Q: The target is a SUMF1/EgtB/PvdO family nonheme iron enzyme from Flavobacteriaceae.

Target sequence: MRILLRFSVLASLVFTISSNGISEKDEIDTFTDCEGCPEMVVVPKGFVYIGSHEEEIGRKRAERNRVKATIAKDFAIAKTEVTLRQFRRFMEETKYKSKIPIRDGEPLVGCNYYDGKSYGYVAGHSWENPGYPQREDDPVVCVSWSDADAYAKWLSRKTGRAYRVPSTVEFEYASRAGSSTPWYWGTNPEDACEYANIGDRTFADKFPMRPSFPCSDGYVYTTKVGRFKPNKFGLHDMVGNAWEWTNDCFQIDLNNAPVDGSSWTDNTDDACTWRTPKGGSWISGIAWSRAAVRSRDGADYRSFMLGFRVAAEIKK

Starting minibinder: MSLFEKLLKKLGIELDPNVAKEMERKFEEIVKESKTPNEKELRELFKDVLEDFEQMGIEFIRV

Structure prediction before any mutation:
């Protein structure tokens, strides 16, 4: 009883004690820089503890040790992942060619796929065909970190605003929106299907893999962006749908992480070979969809479950 | 037998050959960049690779 009250009070204090009364009465400040550009949400300055508490179930090594970071200025982050329609416009306007890595002396064409049995790159798969049907407002997938960076640079040139791939701190701050729980909706995995397209019973009914979430969201693959309830900042799909690139070089733990909201690209032992996806996807279960999770993938890696969203400076 | 295959056997893990091949590639890349890891570090990197693939719903069958 006292322990449960302490946890409830702590969660309530973190969740409900806002000294400024910035809750539901304030309009969420948004902008769109052009027709067909991503809708951006202005996120207020603040602080976040990145990583996970020692007691968080499913805690992984990359989430150690929890670190306080400060977002010193308001910034913008896209309301949703970049959609197939938005990415297609970039490809059509620029004729951009993805960097194709070499494996065993041969171009590694296509996109990585897992159908529950076979795993690996499939040459006929791409951002246009990841191996399953998508709609134009679904998140684009089968895009590398390099592709995401190129998109953000194109968007910057097009609009005159500095767009970029977000840092992991910016992503986690925006995703948590003041929460310290595993997910921004709280601690109960049964609530997941109201907020996120994740590895649930609907997924398990189609694939011979174990389900993680004890609910049914009605979607096996990606769904259109913005389908599920947003977090307190008005951001959608910060958990699930597609994993999302961040700009940070992957480090095995949070020791020496930047605490100023910048990307972790300095003080690494390598040339930033690995980048850091976050957020989880439609296949991700309980352990892999938490706000604190940090994945790692090569900058030119492409996967059927991996896309991105953009962040931006407020001033042009 | 590669170091990765030895570690799989030591833990009694059986995988589809194509999954195991892709996991081994990732493990070898990470080890190459880690500058002569000791045995403890190698075991941690191996677990990290297992976790990286677990996110896709791959079940590790212990035999």
């Amino acid at each position: 009883m006292r322990i449960l009250l302490r946890f409830s009070v702590l969660a309530s204090l973190v969740f409900t004690i806002s000294s400024n009364g910035i809750s539901e009465k304030d309009e969420i400040d948004t902008f769109t820089d052009c027709e067909g550009c991503p809708e951006m949400v202005v996120v207020p300055k603040g602080f976040v503890y990145i990583g996970s508490h020692e007691e968080e179930i499913g805690r992984k090594r990359a989430e150690r040790n929890r670190v306080k970071a400060t977002i010193a200025k308001d910034f913008a982050i896209a309301k949703t992942e970049v959609t197939l329609r938005q990415f297609r416009r970039f490809m059509e306007e620029t004729k951009y060619k993805s960097k194709i890595p070499i494996r065993d002396g041969e171009p590694l064409v296509g996109c990585n796929y897992y159908d529950g049995k076979s795993y690996g790159y499939v040459a006929g798969h791409s951002w246009e065909n990841p191996g399953y049907p998508q709609r134009e407002d679904d998140p684009v997938v089968c895009v590398s970190w390099s592709d995401a960076d190129a998109y953000a640079k194109w968007l910057s040139r097009k609009t005159g605003r500095a767009y970029r791939v977000p840092s992991t701190v910016e992503f986690e701050y925006a995703s948590r929106a003041g929460s310290s729980t595993p997910w921004y909706w709280g601690t109960n995995p049964e609530d997941a299907c109201e907020y996120a397209n994740i590895g649930d019973r609907t997924f398990a009914d189609k694939f011979p893999m174990r389900p993680s979430f004890p609910c049914s969201d009605g979607y096996v693959y990606t769904t259109k962006v913005g389908r599920f309830k947003p977090n307190k900042f008005g951001l959608h799909d910060m958990v699930g749908n597609a994993w999302e690139w961040t700009n940070d070089c992957f480090q095995i733990d949070l020791n020496n992480a930047p605490v100023d909201g910048s990307s972790w690209t300095d003080n690494t032992d390598d040339a930033c070979t690995w980048r850091t996806p976050k957020g989880g996807s439609w296949i991700s279960g309980i352990a892999w969809s938490r706000a604190a999770v940090r994945s790692r993938d090569g900058a030119d890696y492409r996967s059927f479950m991996l896309g991105f969203r953009v962040a931006a400076e407020i001033k042009k | 037998m590669s170091l990765f295959e030895k570690l799989l056997k030591k833990l009694g893990i059986e995988l589809d050959p194509n999954v195991a091949k892709e996991m081994e590639r990732k493990f070898e890349e990470i080890v190459k960049e880690s500058k002569t890891p000791n045995e403890k570090e190698l075991r941690e990197l191996f677990k990290d690779v297992l976790e990286d693939f677990e996110q896709m719903g791959i079940e590790f069958i212990r035999v």

A: None of these binders has been made or tested, so every structure and outcome is a prediction.

Q: What does R25I/K26L/E59G do to the binder?

A: The predicted effect is strongly negative, leaving no reliable bound structure. In helix 2, R25 forms a salt bridge with target D104, while K26 pairs with target D297, hydrogen-bonds to the R296 backbone and rests on W274. Hydrocarbon side chains cannot keep those polar links, a plausible cause, though the three mutations aren't separated. The starting design remains the baseline.

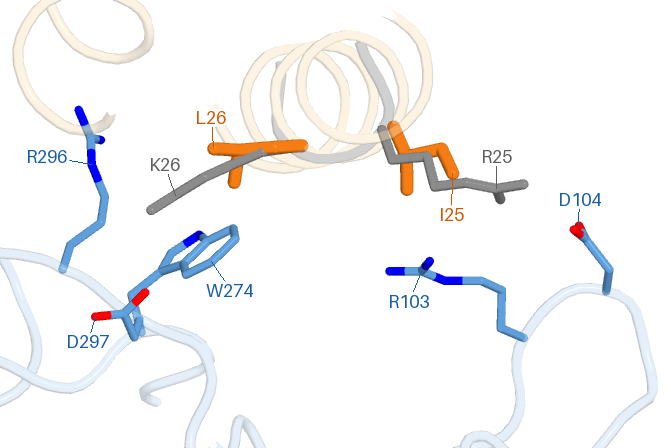
K26L and R25I laid onto the earlier pose near target R103, D104, W274, R296 and D297, with old side chains gray, new ones orange and target residues blue. The close-ups each come from a single predicted structure, whose polar contacts are dashed; only those that persist from model to model count as bonds in the text.

Q: And E44T, in helix 3?

A: The modelled interaction is essentially unchanged, so the baseline stays. Threonine gives up the salt bridge to target R61 but still lies against it, suggesting that this charge pair is dispensable.

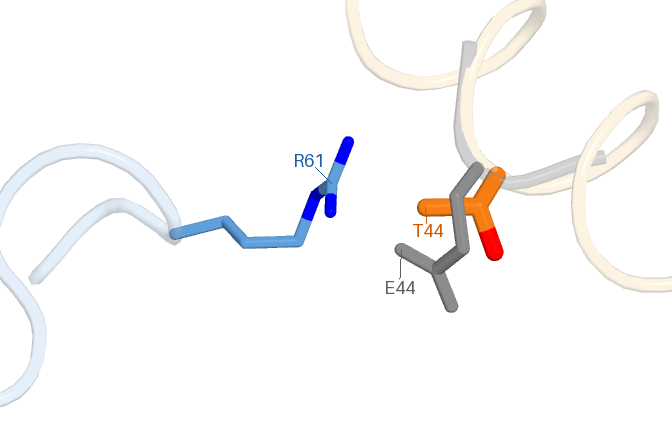
E44T beside target R61.

Q: What about I58V, in the loop after helix 3?

A: The predicted effect is neutral, and the mutation isn't kept. Valine is one carbon smaller, yet meets target Y114 as isoleucine does.

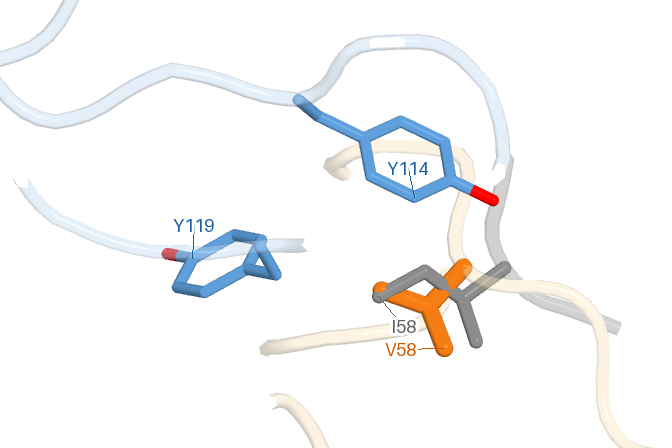
I58V with target Y114 and Y119.

Q: How does K26Q/I30Q/G57Q fare?

A: The modelled interaction gets much weaker, with no dependable placement on the target. Glutamine lacks the charge K26 offers target D297, and is more polar than I30, which sits against target W274 and R296. It also adds bulk where G57 grazes target M209 and R210. Any of these could matter.

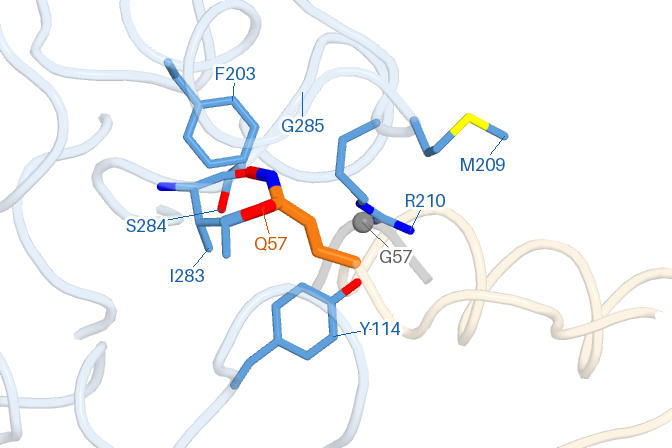
G57Q amid target residues including Y114, M209, R210 and I283.

Q: What happens with E59W?

A: It makes no real difference to the prediction and is dropped. The loop glutamate hardly reaches target R210, whereas tryptophan lies against both R210 and P211. Extra contact here evidently needn't bring a gain.

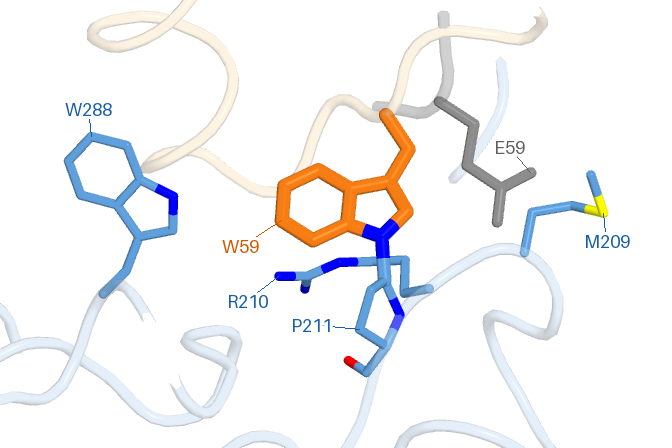
E59W near target M209, R210, P211 and W288.

Q: And R25Y by itself?

A: The predicted effect is positive, making this the new baseline. Arginine pairs with target D104 but also sits close to the positive R103. Tyrosine lies against both and hydrogen-bonds to D104, so it probably relieves repulsion while preserving useful contact. Binder D16 and N18 also gain hydrogen bonds to target S118.

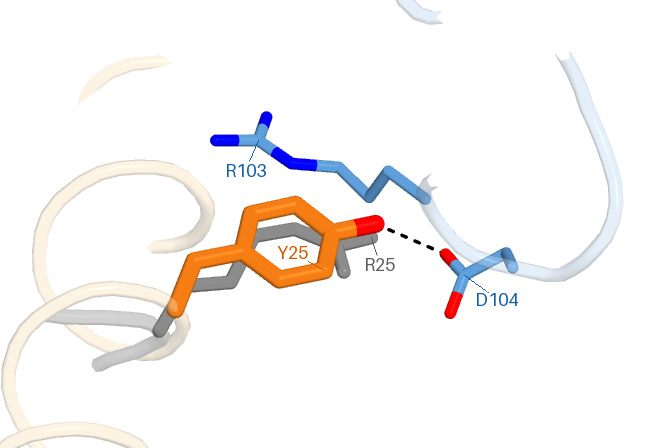
R25Y beside target R103 and D104.

Q: What comes of adding L7F/N18T/E59Q?

A: The modelled interaction gets stronger, and all three are carried forward. Position 18, in helix 2, trades its hydrogen bond with target S118 for one to the Y119 backbone. Q59 settles against target M209, where glutamate had no stable contact, and binder D16 shifts from target S118 to K117. Position 7, in helix 1, makes no lasting target contact either way. No single mutation can be credited.

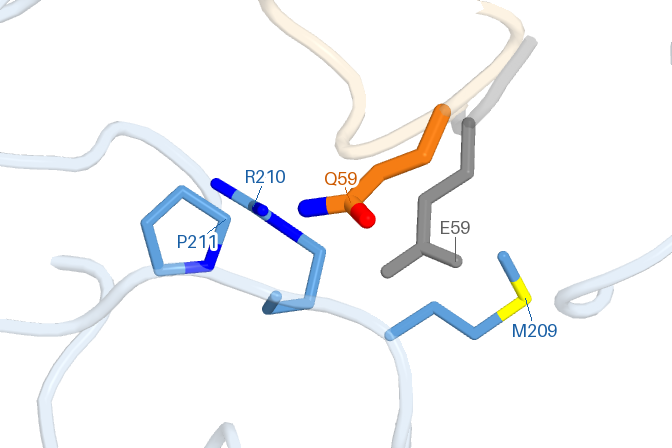
E59Q near target M209, R210 and P211.

Q: How about E29D/I30K, in helix 2?

A: This round has a negative predicted effect. The shorter D29 still touches target W274, but K30 loses isoleucine's contact with that ring and puts a positive charge beside target R296. That makes I30K the likelier culprit, though it isn't isolated.

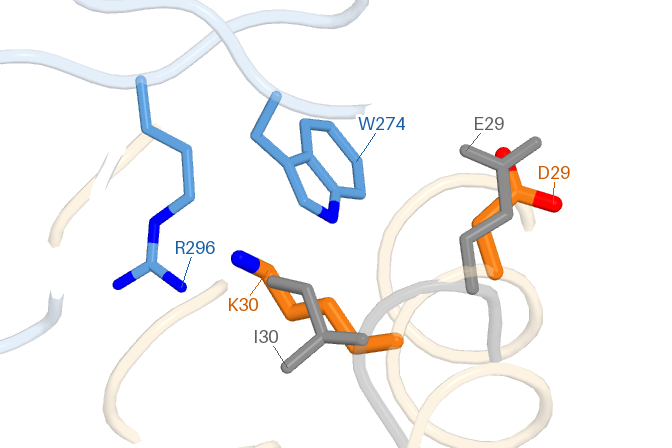
I30K and E29D with target W274 and R296.

Q: And E29Y/E44D?

A: The modelled interaction weakens. Y29 reaches target F250 as well as W274, but binder I30 comes off W274, and the shorter D44 loses hold of target R61. Since E44T gave up that salt bridge harmlessly, disturbance around W274 may matter more. New salt bridges from binder K21 to target D104 and binder E51 to target K60 don't compensate.

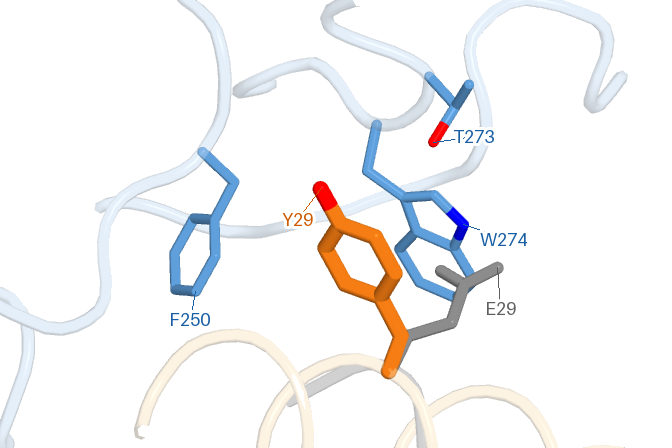
E29Y near target F250, T273 and W274, with the old binder laid onto the new pose.

Q: What does D16N/E22R/E29M do?

A: Its predicted effect is sharply negative, and no trustworthy complex emerges. In the baseline, D16 touches target K117, E29 touches target W274, and E22 pairs with target R103 while lying on Y119 and G120. Arginine at 22 would turn attraction into repulsion, a reasonable suspect among the three.

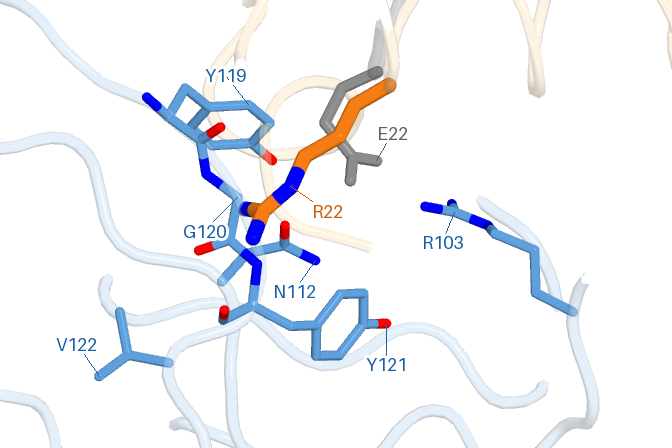
E22R laid onto the earlier pose near target R103, Y119 and G120.

Q: What about I30N/M56P?

A: The modelled interaction becomes far weaker, without a convincing bound arrangement. Asparagine replaces the hydrophobic side chain against target W274 and R296. Proline removes methionine's reach to target Y119 and M305 and could distort helix 3. Either might be responsible.

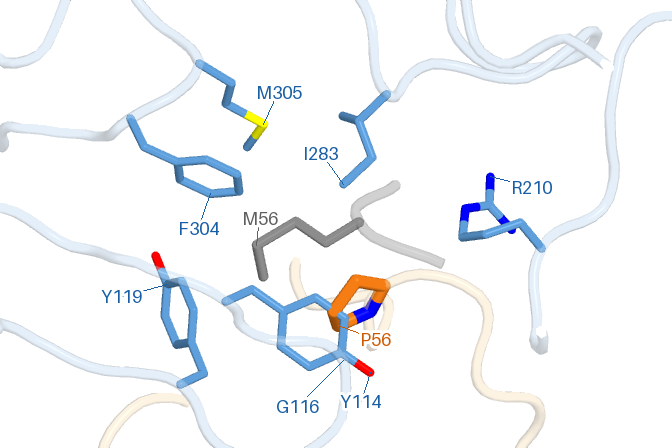
M56P laid onto the earlier pose near target Y114, Y119 and M305.

Q: And M56K/I58V?

A: Here the predicted effect is positive, and the pair joins the baseline. Lysine's long chain keeps methionine's contacts with target Y119 and M305, while its amine adds a salt bridge to D297 and a hydrogen bond to Y301. V58 stays on target Y114. Elsewhere, binder E51 pairs with target K60, and binder D52 loses its bridge to target R296. I58V alone was neutral on an earlier baseline, so the lysine probably supplies the gain.

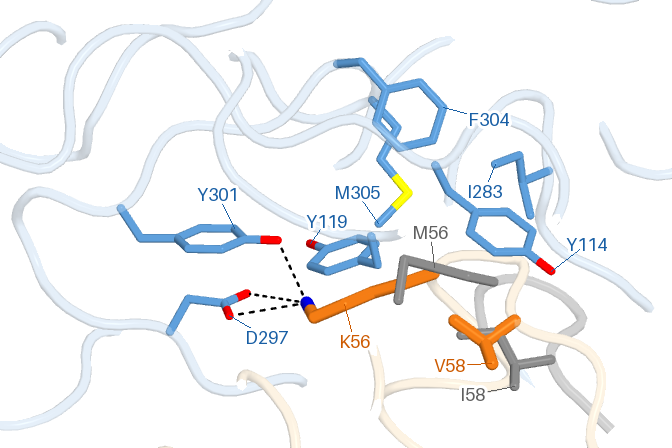
M56K and I58V with target Y114, Y119, D297, Y301 and M305.

Q: How does D16T/K26L/D52I turn out?

A: The modelled interaction gets weaker. T16 hydrogen-bonds to the backbone of target K117, and I52 rests on target R296, removing a negative charge near D297. L26, however, keeps only target W274, losing lysine's links to R296 and D297. Binder E29 and I30 also leave W274, suggesting that K26 helps seat helix 2.

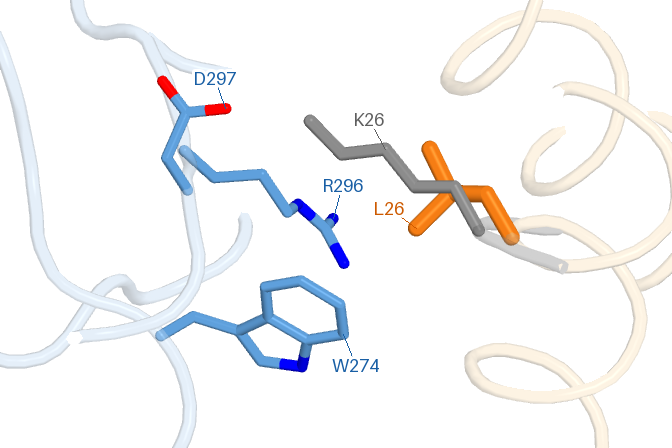
K26L with target W274, R296 and D297.

Q: What about D52A/K56E?

A: The prediction is negative. A52 removes a like charge near target D297 but makes no consistent contact. E56 still lies against target Y119 and M305 and hydrogen-bonds to N112, Y119 and Y301, yet faces D297 with the same charge. Reversing that salt bridge probably outweighs the added hydrogen bonds, although D52A may contribute.

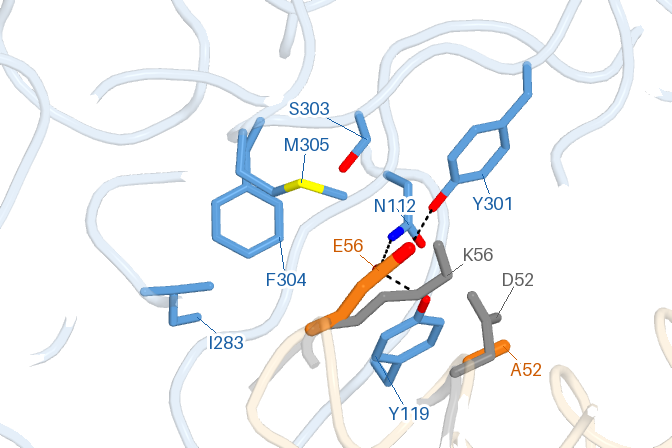
K56E and D52A with target N112, Y119, Y301 and M305.

Q: And T18L/Y25Q/G57W?

A: The predicted effect is heavily negative, with no credible docked structure. Leucine has no hydroxyl to offer the target Y119 backbone, and glutamine removes the aromatic ring lying on target R103. Tryptophan may crowd the spot where G57 skims target Y114 and I283. Their separate effects are unknown.

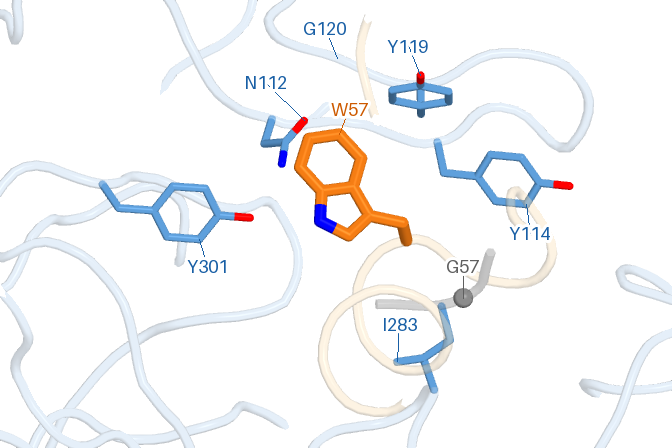
G57W amid target residues including Y114, Y119 and I283.

Q: What does D16T/K26L do with D52 left in place?

A: The modelled interaction is much weaker than the baseline's. T16 touches target K117 and hydrogen-bonds to its backbone, while L26 again keeps only target W274. Binder I30 and D48 lose their contacts with target R296, though binder D52 regains its salt bridge there. The milder loss with D52I included suggests that isoleucine cushioned the damage, and the lost K26 links are its likeliest source.

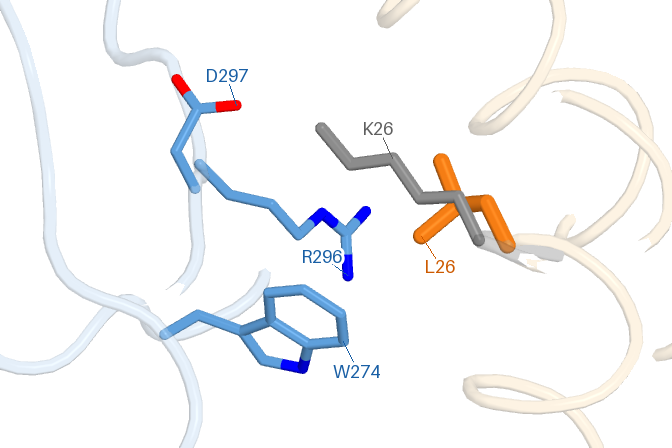
K26L beside target W274, R296 and D297.

Q: Which design is best overall?

A: The one carrying L7F/N18T/R25Y/M56K/I58V/E59Q. Its modelled interaction is far stronger than the starting design's, and its interface is predicted with confidence.

Final sequence: MSLFEKFLKKLGIELDPTVAKEMEYKFEEIVKESKTPNEKELRELFKDVLEDFEQKGVQFIRV

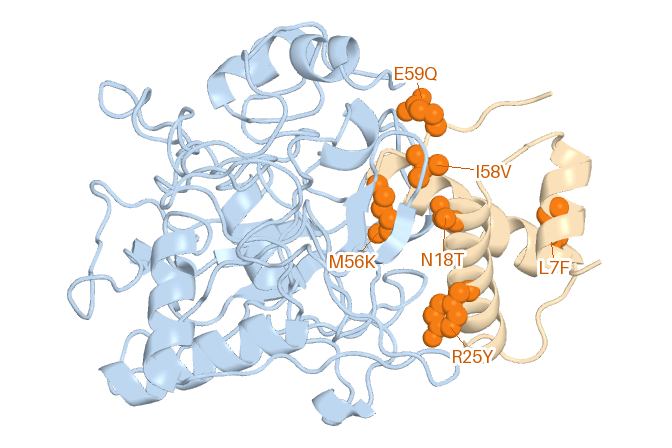
The whole final complex, with the target pale blue, the binder pale orange and side chains that differ from the start as orange spheres.

Q: What does this target want from a binder?

A: The predictions favor lysines at binder positions 26 and 56, both pairing with target D297 while their long chains lie on W274 and Y119, respectively. Helix 2 does best with hydrophobic I30 against target W274 and R296, acidic E22 and aromatic Y25 at target R103, and T18 bonding to the target Y119 backbone.

In helix 3, binder D48 pairs with target R61 and R296, binder F53 rests on target Y119, and binder Q55 meets target W243 and W288, though these three were never varied. Position 44 tolerates threonine, 58 takes valine or isoleucine, and tryptophan at 59 adds no predicted benefit.

The predictions disfavor uncharged replacements for K26, polar residues at 30, arginine at 22, glutamate or proline at 56, and larger residues in place of G57. Each of those warnings comes from combined mutations, so it is less certain than the gain from R25Y alone.